A glutamate set into a strand, with a tryptophan and small hydrophobic side chains on the strands nearby, marks the site examined here on a bacterial CENP-V/GFA domain-containing protein. Helices and loops complete the surface, and the binder is a nanobody (VHH) of 125 residues. Every structure, and every gain, loss or neutral effect described, is a computational estimate rather than a measurement.

Target sequence: MVASISGSIQGDECIESYFFCQHCGVYTVEVYWDMFSGDEKASVHGPVSKAEGDAQVELIGQCSRPWDKKCRCPAHLSYFGESLD

Starting nanobody: DVQLVESGGGLVQPGGSLRLSCAASGRTISDYVMGWFRQAPGKEREFVVAITSYGDIHDAVSLEGRFTISRDNAKNTVYLQINSLRPEDTAVYYCASAKSLSLAGRFRPGGYDYWGQGTLVTVSS

This is the structural model for those sequences.
């Protein structure tokens, strides 16, 4: 795992985790949801281009508390958008 | 700020094809995630397809690849090509944009900052 960031969106908790495949030269991203209802979901997305993944990892690295689902720093707002709680 | 205007909707026969356009102004779309959503009567707005500023495309698997997004940066416009149209594709189609890089946000309407007014596609039954 290269980077991970957590947020809360309309009461649903989300964790997005970036994995880089050195052999493939691309990222995969695991999206984990812990829904307000108590449901949990995980999905894997990819390939994500190295250029996109590197930019997202850099943005996450600008946050001092990426694990904090309640963080509203500029990086969190840029990453999750206006729906961030 | 980004202003988005959809066009190209209309009445079409089953099995037909249609290309929707989303003209953007205010900022270049090359820096944005652009997405298409649709809303059928009585249903929630549903994710169709998105394209990132890096050219990565993510589509809804349930739509079986019948929906193709493309962008033309010179015209600051994105397109939605809809093939093999079915009556259940009848909906208002919306173009949306965001600076967000969140994967979770791309699949949800709440992840997008700017929206068009929508264009109606009606597929006769």
């Amino acid at each position: 795992m290269v980077a991970s960031i957590s947020g809360s969106i309309q009461g649903d908790e989300c964790i997005e985790s970036y994995f880089f495949c050195q052999h493939c030269g691309v990222y995969t991203v695991e999206v984990y949801w812990d829904m307000f209802s108590g449901d949990e979901k995980a999905s894997v997305h990819g390939p994500v281009s190295k250029a996109e993944g590197d930019a997202q990892v850099e943005l996450i690295g600008q946050c001092s508390r990426p694990w904090d689902k309640k963080c509203r720093c500029p990086a969190h707002l840029s990453y999750f958008g206006e729906s961030l709680d | 700020d980004v202003q988005l205007v959809e066009s190209g909707g209309g009445l079409v026969q089953p099995g037909g094809s249609l290309r929707l356009s989303c003209a953007a102004s205010g900022r270049t779309i090359s820096d944005y995630v652009m997405g298409w959503f649709r809303q059928a009567p009585g249903k929630e707005r549903e994710f169709v397809v998105a394209i990132t500023s890096y050219g990565d495309i993510h589509d809804a698997v349930s739509l079986e690849g019948r929906f193709t997004i493309s962008r033309d940066n010179a015209k600051n416009t994105v397109y939605l090509q809809i093939n093999s149209l079915r009556p259940e594709d009848t909906a208002v189609y919306y173009c949306a944009s965001a600076k967000s890089l969140s994967l979770a946000g791309r699949f949800r309407p709440g992840g997008y900052d700017y929206w068009g007014q929508g264009t109606l596609v009606t597929v006769s039954s």

Numbering is sequential along each chain, with no antibody scheme, so residues numbered 100 and above always belong to the nanobody. At the outset, its CDR3 lies across the target's strands and reaches the helical Gln56, Tyr79 and Phe80, while CDR2 meets the target around Glu52. Each mutant is made from, and compared with, the current lead, initially the starting nanobody.

The CDR3 edit p.Leu103Val is computed to be strongly favorable. Like leucine, valine hydrogen-bonds through its backbone to the target's Glu16 and packs against Val29 and His45, but it also reaches Val31. Its neighbors gain contacts too, Ala104 with the target's Val31 and Leu101 with Leu59. The shorter side chain probably lets the loop settle more closely onto the strands. This mutant becomes the current lead.

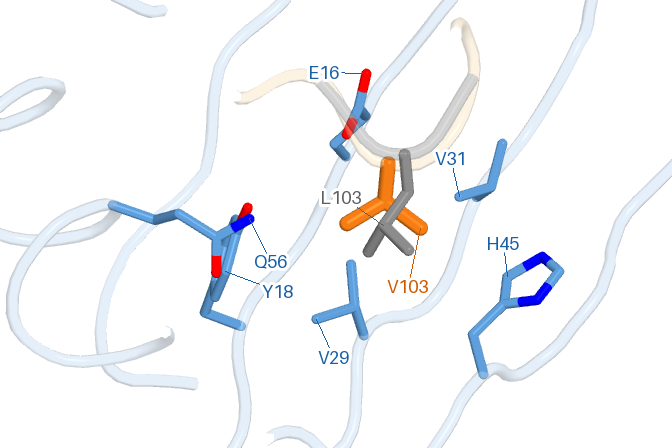
The p.Leu103Val edit, with the old side chain in gray, the new one in orange, and target residues including Glu16, Val29, Val31 and His45 in blue. These views use one predicted model apiece and draw its polar contacts as dashes; the text counts only contacts that most of the models share.

In CDR2, p.Thr52Ser + p.Asp56Thr is computed to be favorable. The nanobody's Asp56 hydrogen-bonds to the target's Ser49, but holds a negative charge close to the target's Glu52. Threonine gives up the Ser49 bonds and hydrogen-bonds to that glutamate instead, while serine at nanobody position 52 keeps its predecessor's bond to it. Relief of charge repulsion is a plausible explanation, although neither edit is tested alone. Both are carried forward in the current lead.

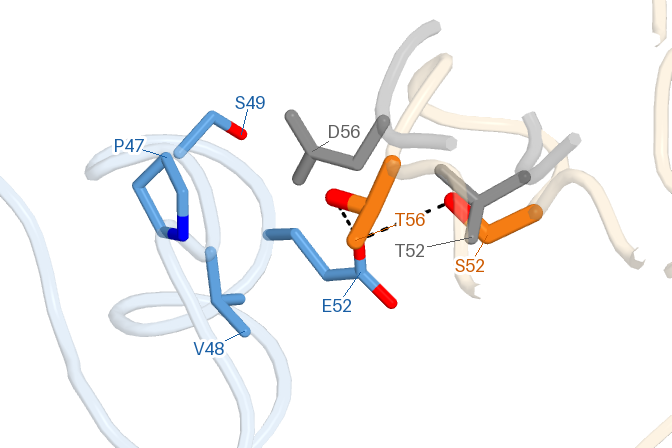
The edits p.Thr52Ser + p.Asp56Thr beside the target's Ser49 and Glu52.

Between those positions, p.Tyr54Pro is computed to be unfavorable. The nanobody's tyrosine rests on Ala51 and Glu52 of the target helix, whereas proline touches only Glu52. Reduced coverage of the helix may account for the loss, and proline also restricts the loop's backbone.

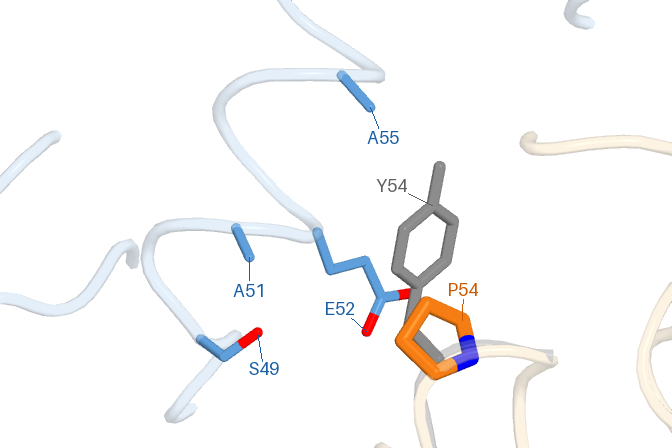
The p.Tyr54Pro edit near the target's Ala51, Glu52 and Ala55.

For p.Tyr54Ile + p.Arg108Gly, the computed effect is strongly unfavorable. No reliable binding pose emerges, so the new contacts cannot be described. The mutant removes both the CDR2 tyrosine and a CDR3 arginine that forms a salt bridge with the target's Asp12 and lies against Trp33. Either loss could matter, and their shares cannot be separated.

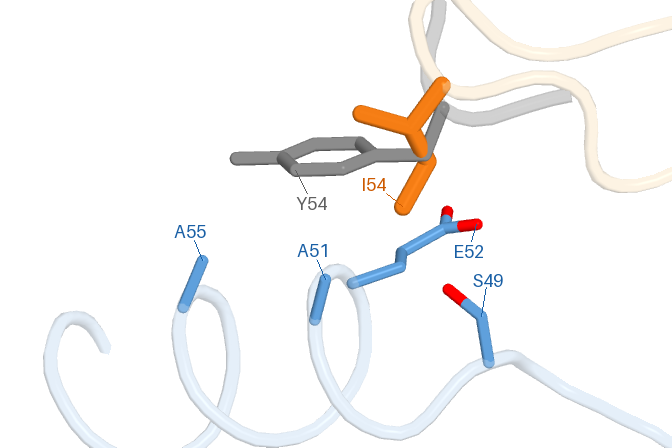
The p.Tyr54Ile edit, laid onto the earlier design's pose, near the target's Ala51 and Glu52.

The single edit p.Ser52Lys is computed to be strongly unfavorable. Lysine replaces serine's hydrogen bond to the target's Glu52 with a salt bridge, which looks attractive in isolation. However, Arg106 loses its own salt bridge to that glutamate, and Ala104 loses contact with the target's Val31. The long cation seems to compete with CDR3 for a partner that is already engaged.

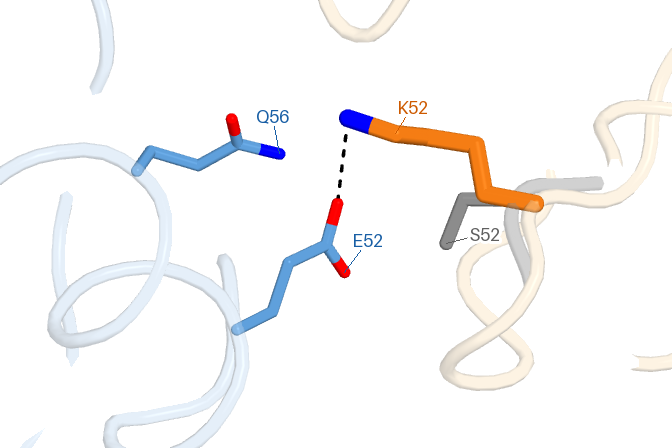
The p.Ser52Lys edit with the target's Glu52 and Gln56.

Restoring the original CDR3 residue with p.Val103Leu is computed to be strongly unfavorable. Leucine keeps the backbone bond to the target's Glu16 but fails to reach Val31, and Ala104 no longer packs on Glu16. The preference for valine over leucine thus holds with either version of CDR2.

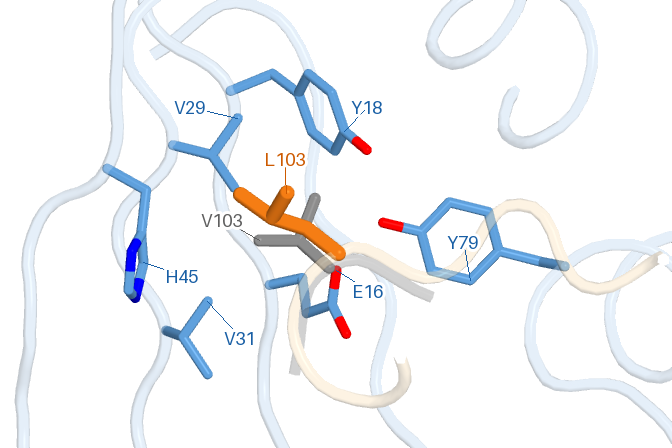
The p.Val103Leu edit among the target's Glu16, Val29, Val31 and His45.

The pair p.Ser100Thr + p.Val103Ser is computed to be neutral, and the current lead stands. Ser103 gives up packing on the target's Val31 and His45 but hydrogen-bonds to Tyr18 and Gln56. Thr100 bonds to the target backbone at Tyr79 and Phe80, where serine makes only glancing contact in this lead. New polar bonds may offset lost packing, which suggests that compactness at position 103 matters more than hydrophobicity alone, though the second edit could mask a cost.

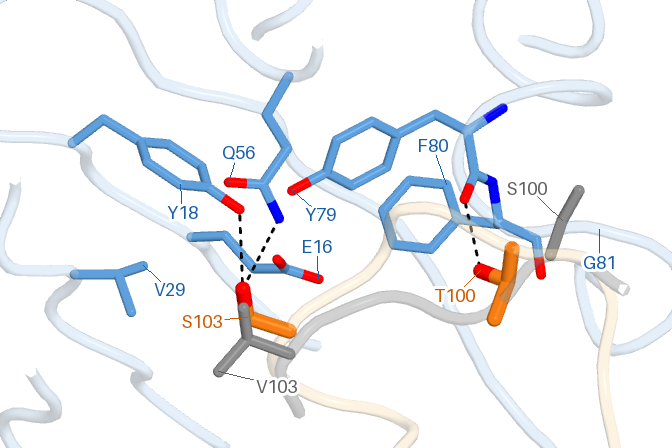
The edits p.Ser100Thr + p.Val103Ser with the target's Tyr18, Val29, Gln56, Tyr79 and Phe80.

With p.Ser52Gln + p.Ser100Gln, the computed outcome is strongly unfavorable. The model cannot place this mutant with confidence. Two small serines, one bonded to the target's Glu52 and the other near Ser78 to Gly81, become longer amides. Crowding would agree with the lysine result at nanobody position 52, but neither edit can be singled out.

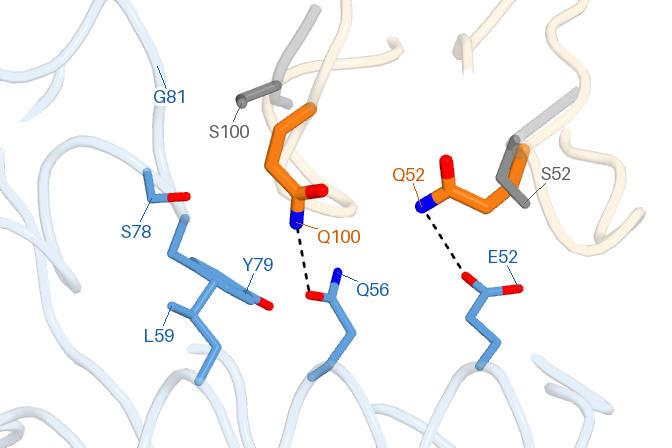
The edits p.Ser52Gln + p.Ser100Gln near the target's Glu52, Ser78 and Tyr79.

Within CDR3, p.Gly105Leu is computed to be favorable. Glycine makes no persistent contact with the target, whereas leucine packs against Ile9, Trp33 and Phe80. Leu101 also regains packing on the target's Gln56 and Leu59, and the backbone of Gly110 bonds to Ser83. The likely benefit is burial of a hydrophobic patch that glycine leaves unfilled. This mutant becomes the current lead.

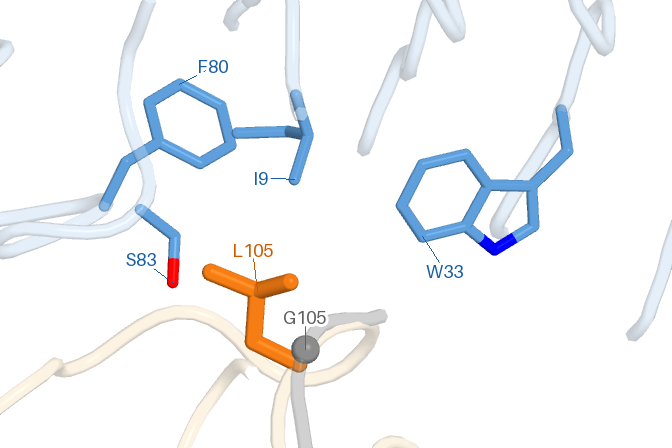
The p.Gly105Leu edit with the target's Ile9, Trp33, Phe80 and Ser83.

The combination p.Phe107Tyr + p.Gly111Ala is computed to be neutral. Tyrosine preserves the ring's packing on the target's His45 and adds a hydrogen bond to it, while alanine, like glycine, only grazes Ser83. Leu101 loses its packing on the target's Gln56 and Leu59, and Gly110 its bond to Ser83, without an evident net cost. Neither edit is retained.

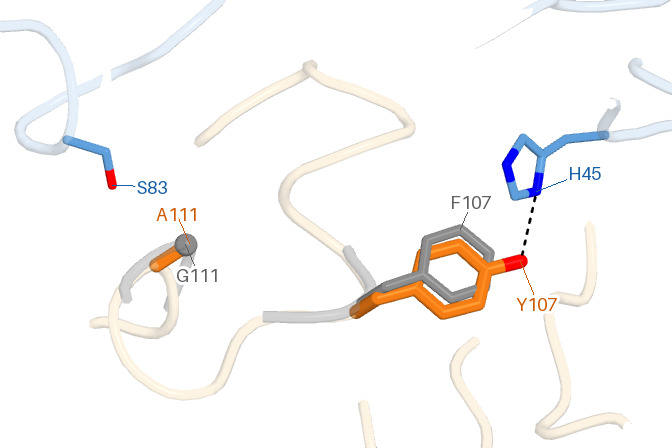
The edits p.Phe107Tyr + p.Gly111Ala beside the target's His45 and Ser83.

For p.Thr28Ser + p.Gly111Ala, the computed effect is neutral. Nanobody position 28, in CDR1, has no lasting target contact with either side chain. The same Leu101 and Gly110 contacts disappear as in the preceding mutant, hinting that the shared alanine shifts CDR3 a little. The current lead is kept.

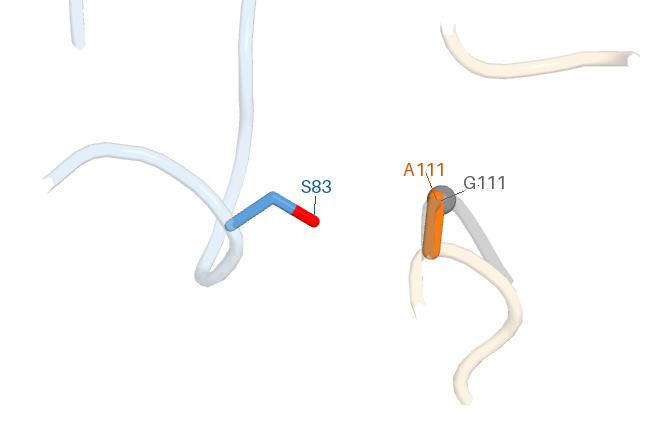
The p.Gly111Ala edit beside the target's Ser83.

The adjacent edits p.Leu101Val + p.Ser102Phe are computed to be strongly unfavorable. Leu101 packs on the target's Gln56, Leu59 and Tyr79 and makes backbone hydrogen bonds to Gln56 and Tyr79, but valine holds no stable contact. Phe102 adds packing on the target's Ile9, Cys14 and Glu16 while forfeiting serine's bonds to Glu16 and the Tyr79 backbone. Leu105 also loses Ile9 and Phe80, so the ring appears to intrude on a patch that is already occupied.

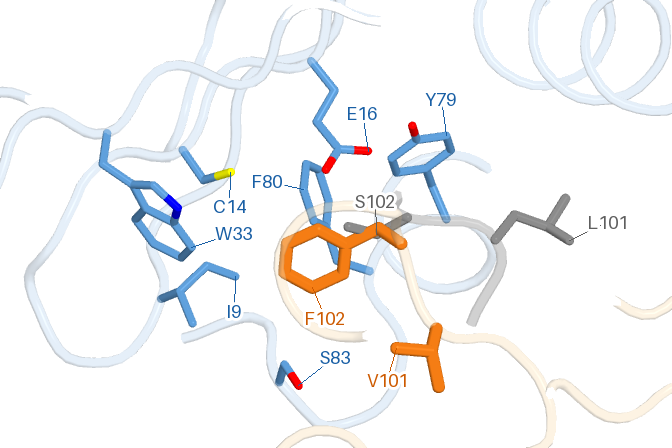
The edits p.Leu101Val + p.Ser102Phe near the target's Ile9, Cys14, Glu16, Tyr79 and Phe80.

On its own, p.Ser100Gly is computed to be neutral. In the current lead, Ser100 hydrogen-bonds to the backbone of the target's Tyr79, whereas glycine only brushes Ser78 and Tyr79. That bond appears dispensable, perhaps because Leu101 and Ser102 also hold the Tyr79 backbone. The edit is not adopted.

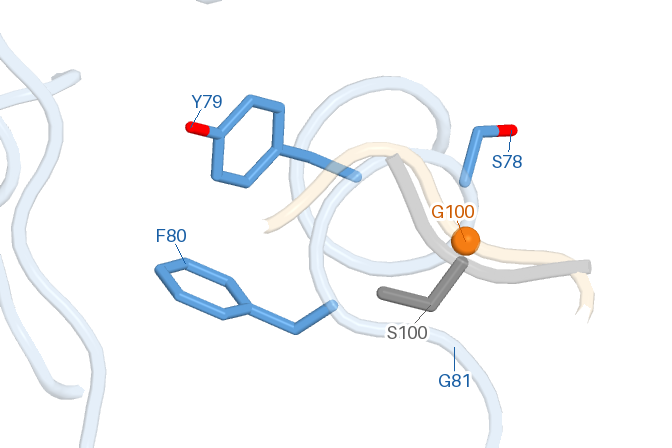
The p.Ser100Gly edit alongside the target's Ser78 to Gly81.

Tested alone, p.Phe107Tyr is computed to make no appreciable difference. The ring still packs on the target's His45, and the added hydrogen bond may merely replace bonds that both partners could make with water. Phenylalanine stays in the current lead.

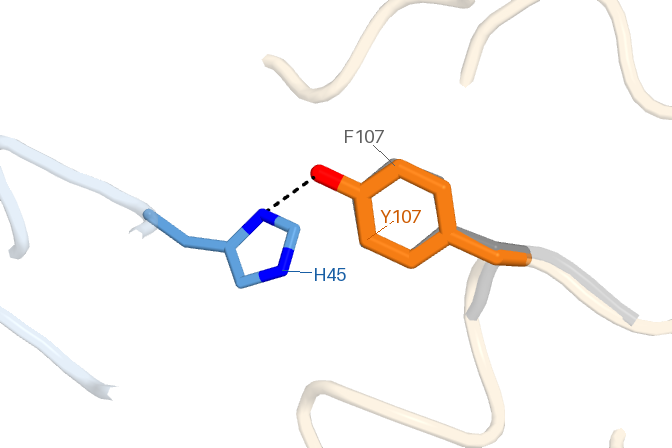
The p.Phe107Tyr edit next to the target's His45.

Together, p.Ser100Gly + p.Gly111Ala are computed to be unfavorable. Gly100 again lacks the bond to the target's Tyr79, and Ala111 remains at the fringe near Ser83. This time Leu101 loses its backbone bond to the target's Gln56 as well as its packing on Gln56 and Leu59. Each edit is tolerated in other mutants, so their combination may loosen CDR3 more than either does separately.

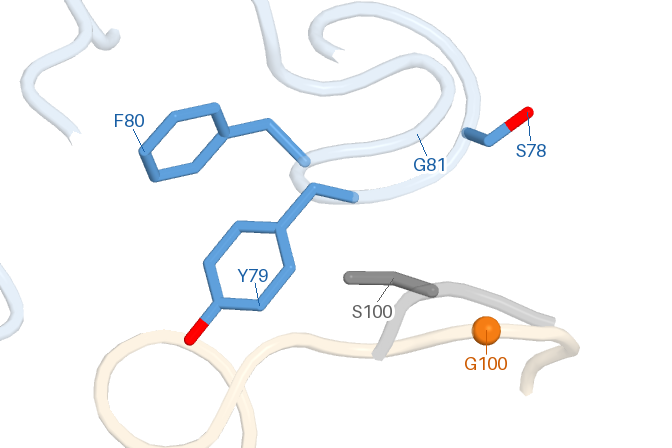
The p.Ser100Gly edit with the target's Ser78, Tyr79 and Phe80.

Back in CDR2, p.Tyr54Val is computed to be unfavorable. Valine, like proline, touches the target's Glu52 but misses Ala51, and Leu101 loses packing on Gln56 and Leu59. Since two quite different small residues lose the same helix contact, tyrosine's reach is the probable advantage.

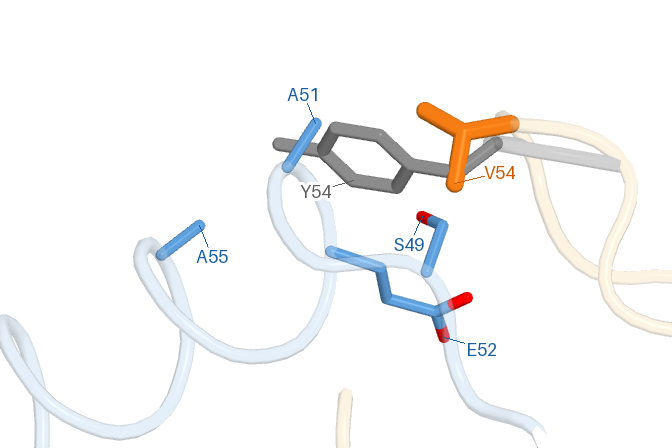
The p.Tyr54Val edit near the target's Ala51, Glu52 and Ala55.

The computed effect of p.Ser100Gly + p.Phe107Tyr is neutral. The mutant drops the bond from position 100 to the target's Tyr79 and adds one from position 107 to His45, just as the single edits do. Here two neutral edits remain neutral together, and the current lead is unchanged.

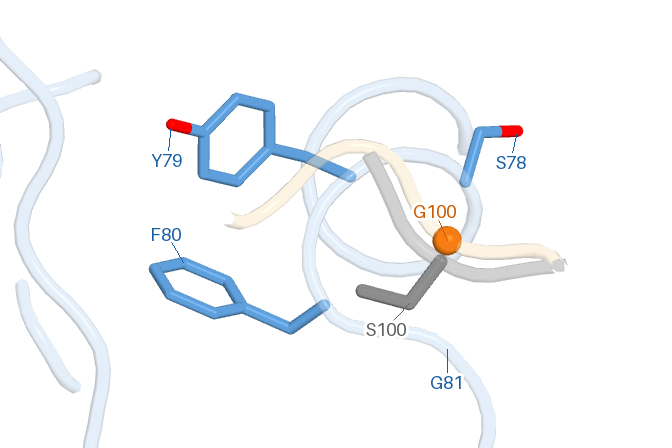
The p.Ser100Gly edit near the target's Tyr79, Phe80 and Gly81.

By itself, p.Ser102Phe is computed to be unfavorable. The ring packs on the target's Ile9, Cys14, Glu16, Tyr79 and Phe80, but serine's hydrogen bonds to Glu16 and Tyr79 vanish, and Leu101 loses its hold on Gln56 and Leu59. Extra packing apparently cannot replace this polar anchor. The milder loss than with p.Leu101Val + p.Ser102Phe suggests that shortening Leu101 adds a penalty in that setting.

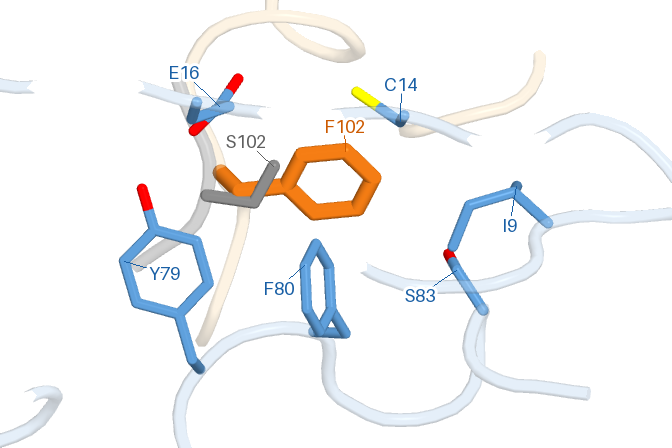
The p.Ser102Phe edit among the target's Ile9, Cys14, Glu16, Tyr79 and Phe80.

The best design overall is therefore p.Thr52Ser + p.Asp56Thr + p.Leu103Val + p.Gly105Leu. It is computed to be strongly favorable relative to the starting nanobody, and its interface is predicted with confidence.

Final nanobody: DVQLVESGGGLVQPGGSLRLSCAASGRTISDYVMGWFRQAPGKEREFVVAISSYGTIHDAVSLEGRFTISRDNAKNTVYLQINSLRPEDTAVYYCASAKSLSVALRFRPGGYDYWGQGTLVTVSS

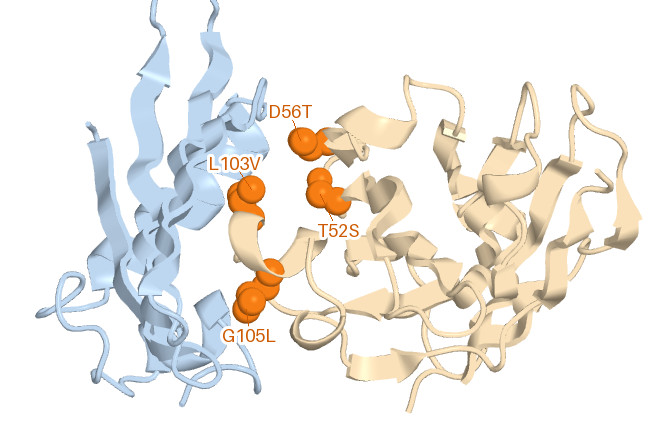
The final complex, with the target in pale blue, the nanobody in pale orange, and side chains that differ from the start as orange spheres.

Against this target, the predictions favor an interface carried by CDR3. The target's Glu16 takes hydrogen bonds from Ser102 and the backbones of residues 103 and 104, a stretch that suits compact side chains such as serine at 102 and valine at 103. Hydrophobic bulk is favored on either side, with Leu101 against the target's Gln56, Leu59 and Tyr79, and Leu105 over Ile9, Trp33 and Phe80. Either phenylalanine or tyrosine at 107 serves against the target's His45. Arg106 and Arg108 pair with the target's Glu52 and Asp12, though neither is tested alone.

In CDR2, the predictions favor small, uncharged hydroxyl side chains at nanobody positions 52 and 56, facing the target's Glu52, with tyrosine at 54 covering the helix. They argue against a long side chain at nanobody position 52, a small one at 54, phenylalanine at 102, leucine at 103 and probably an acid at 56. Position 100 tolerates glycine, but not alongside alanine at 111, so even individually harmless edits need checking in combination.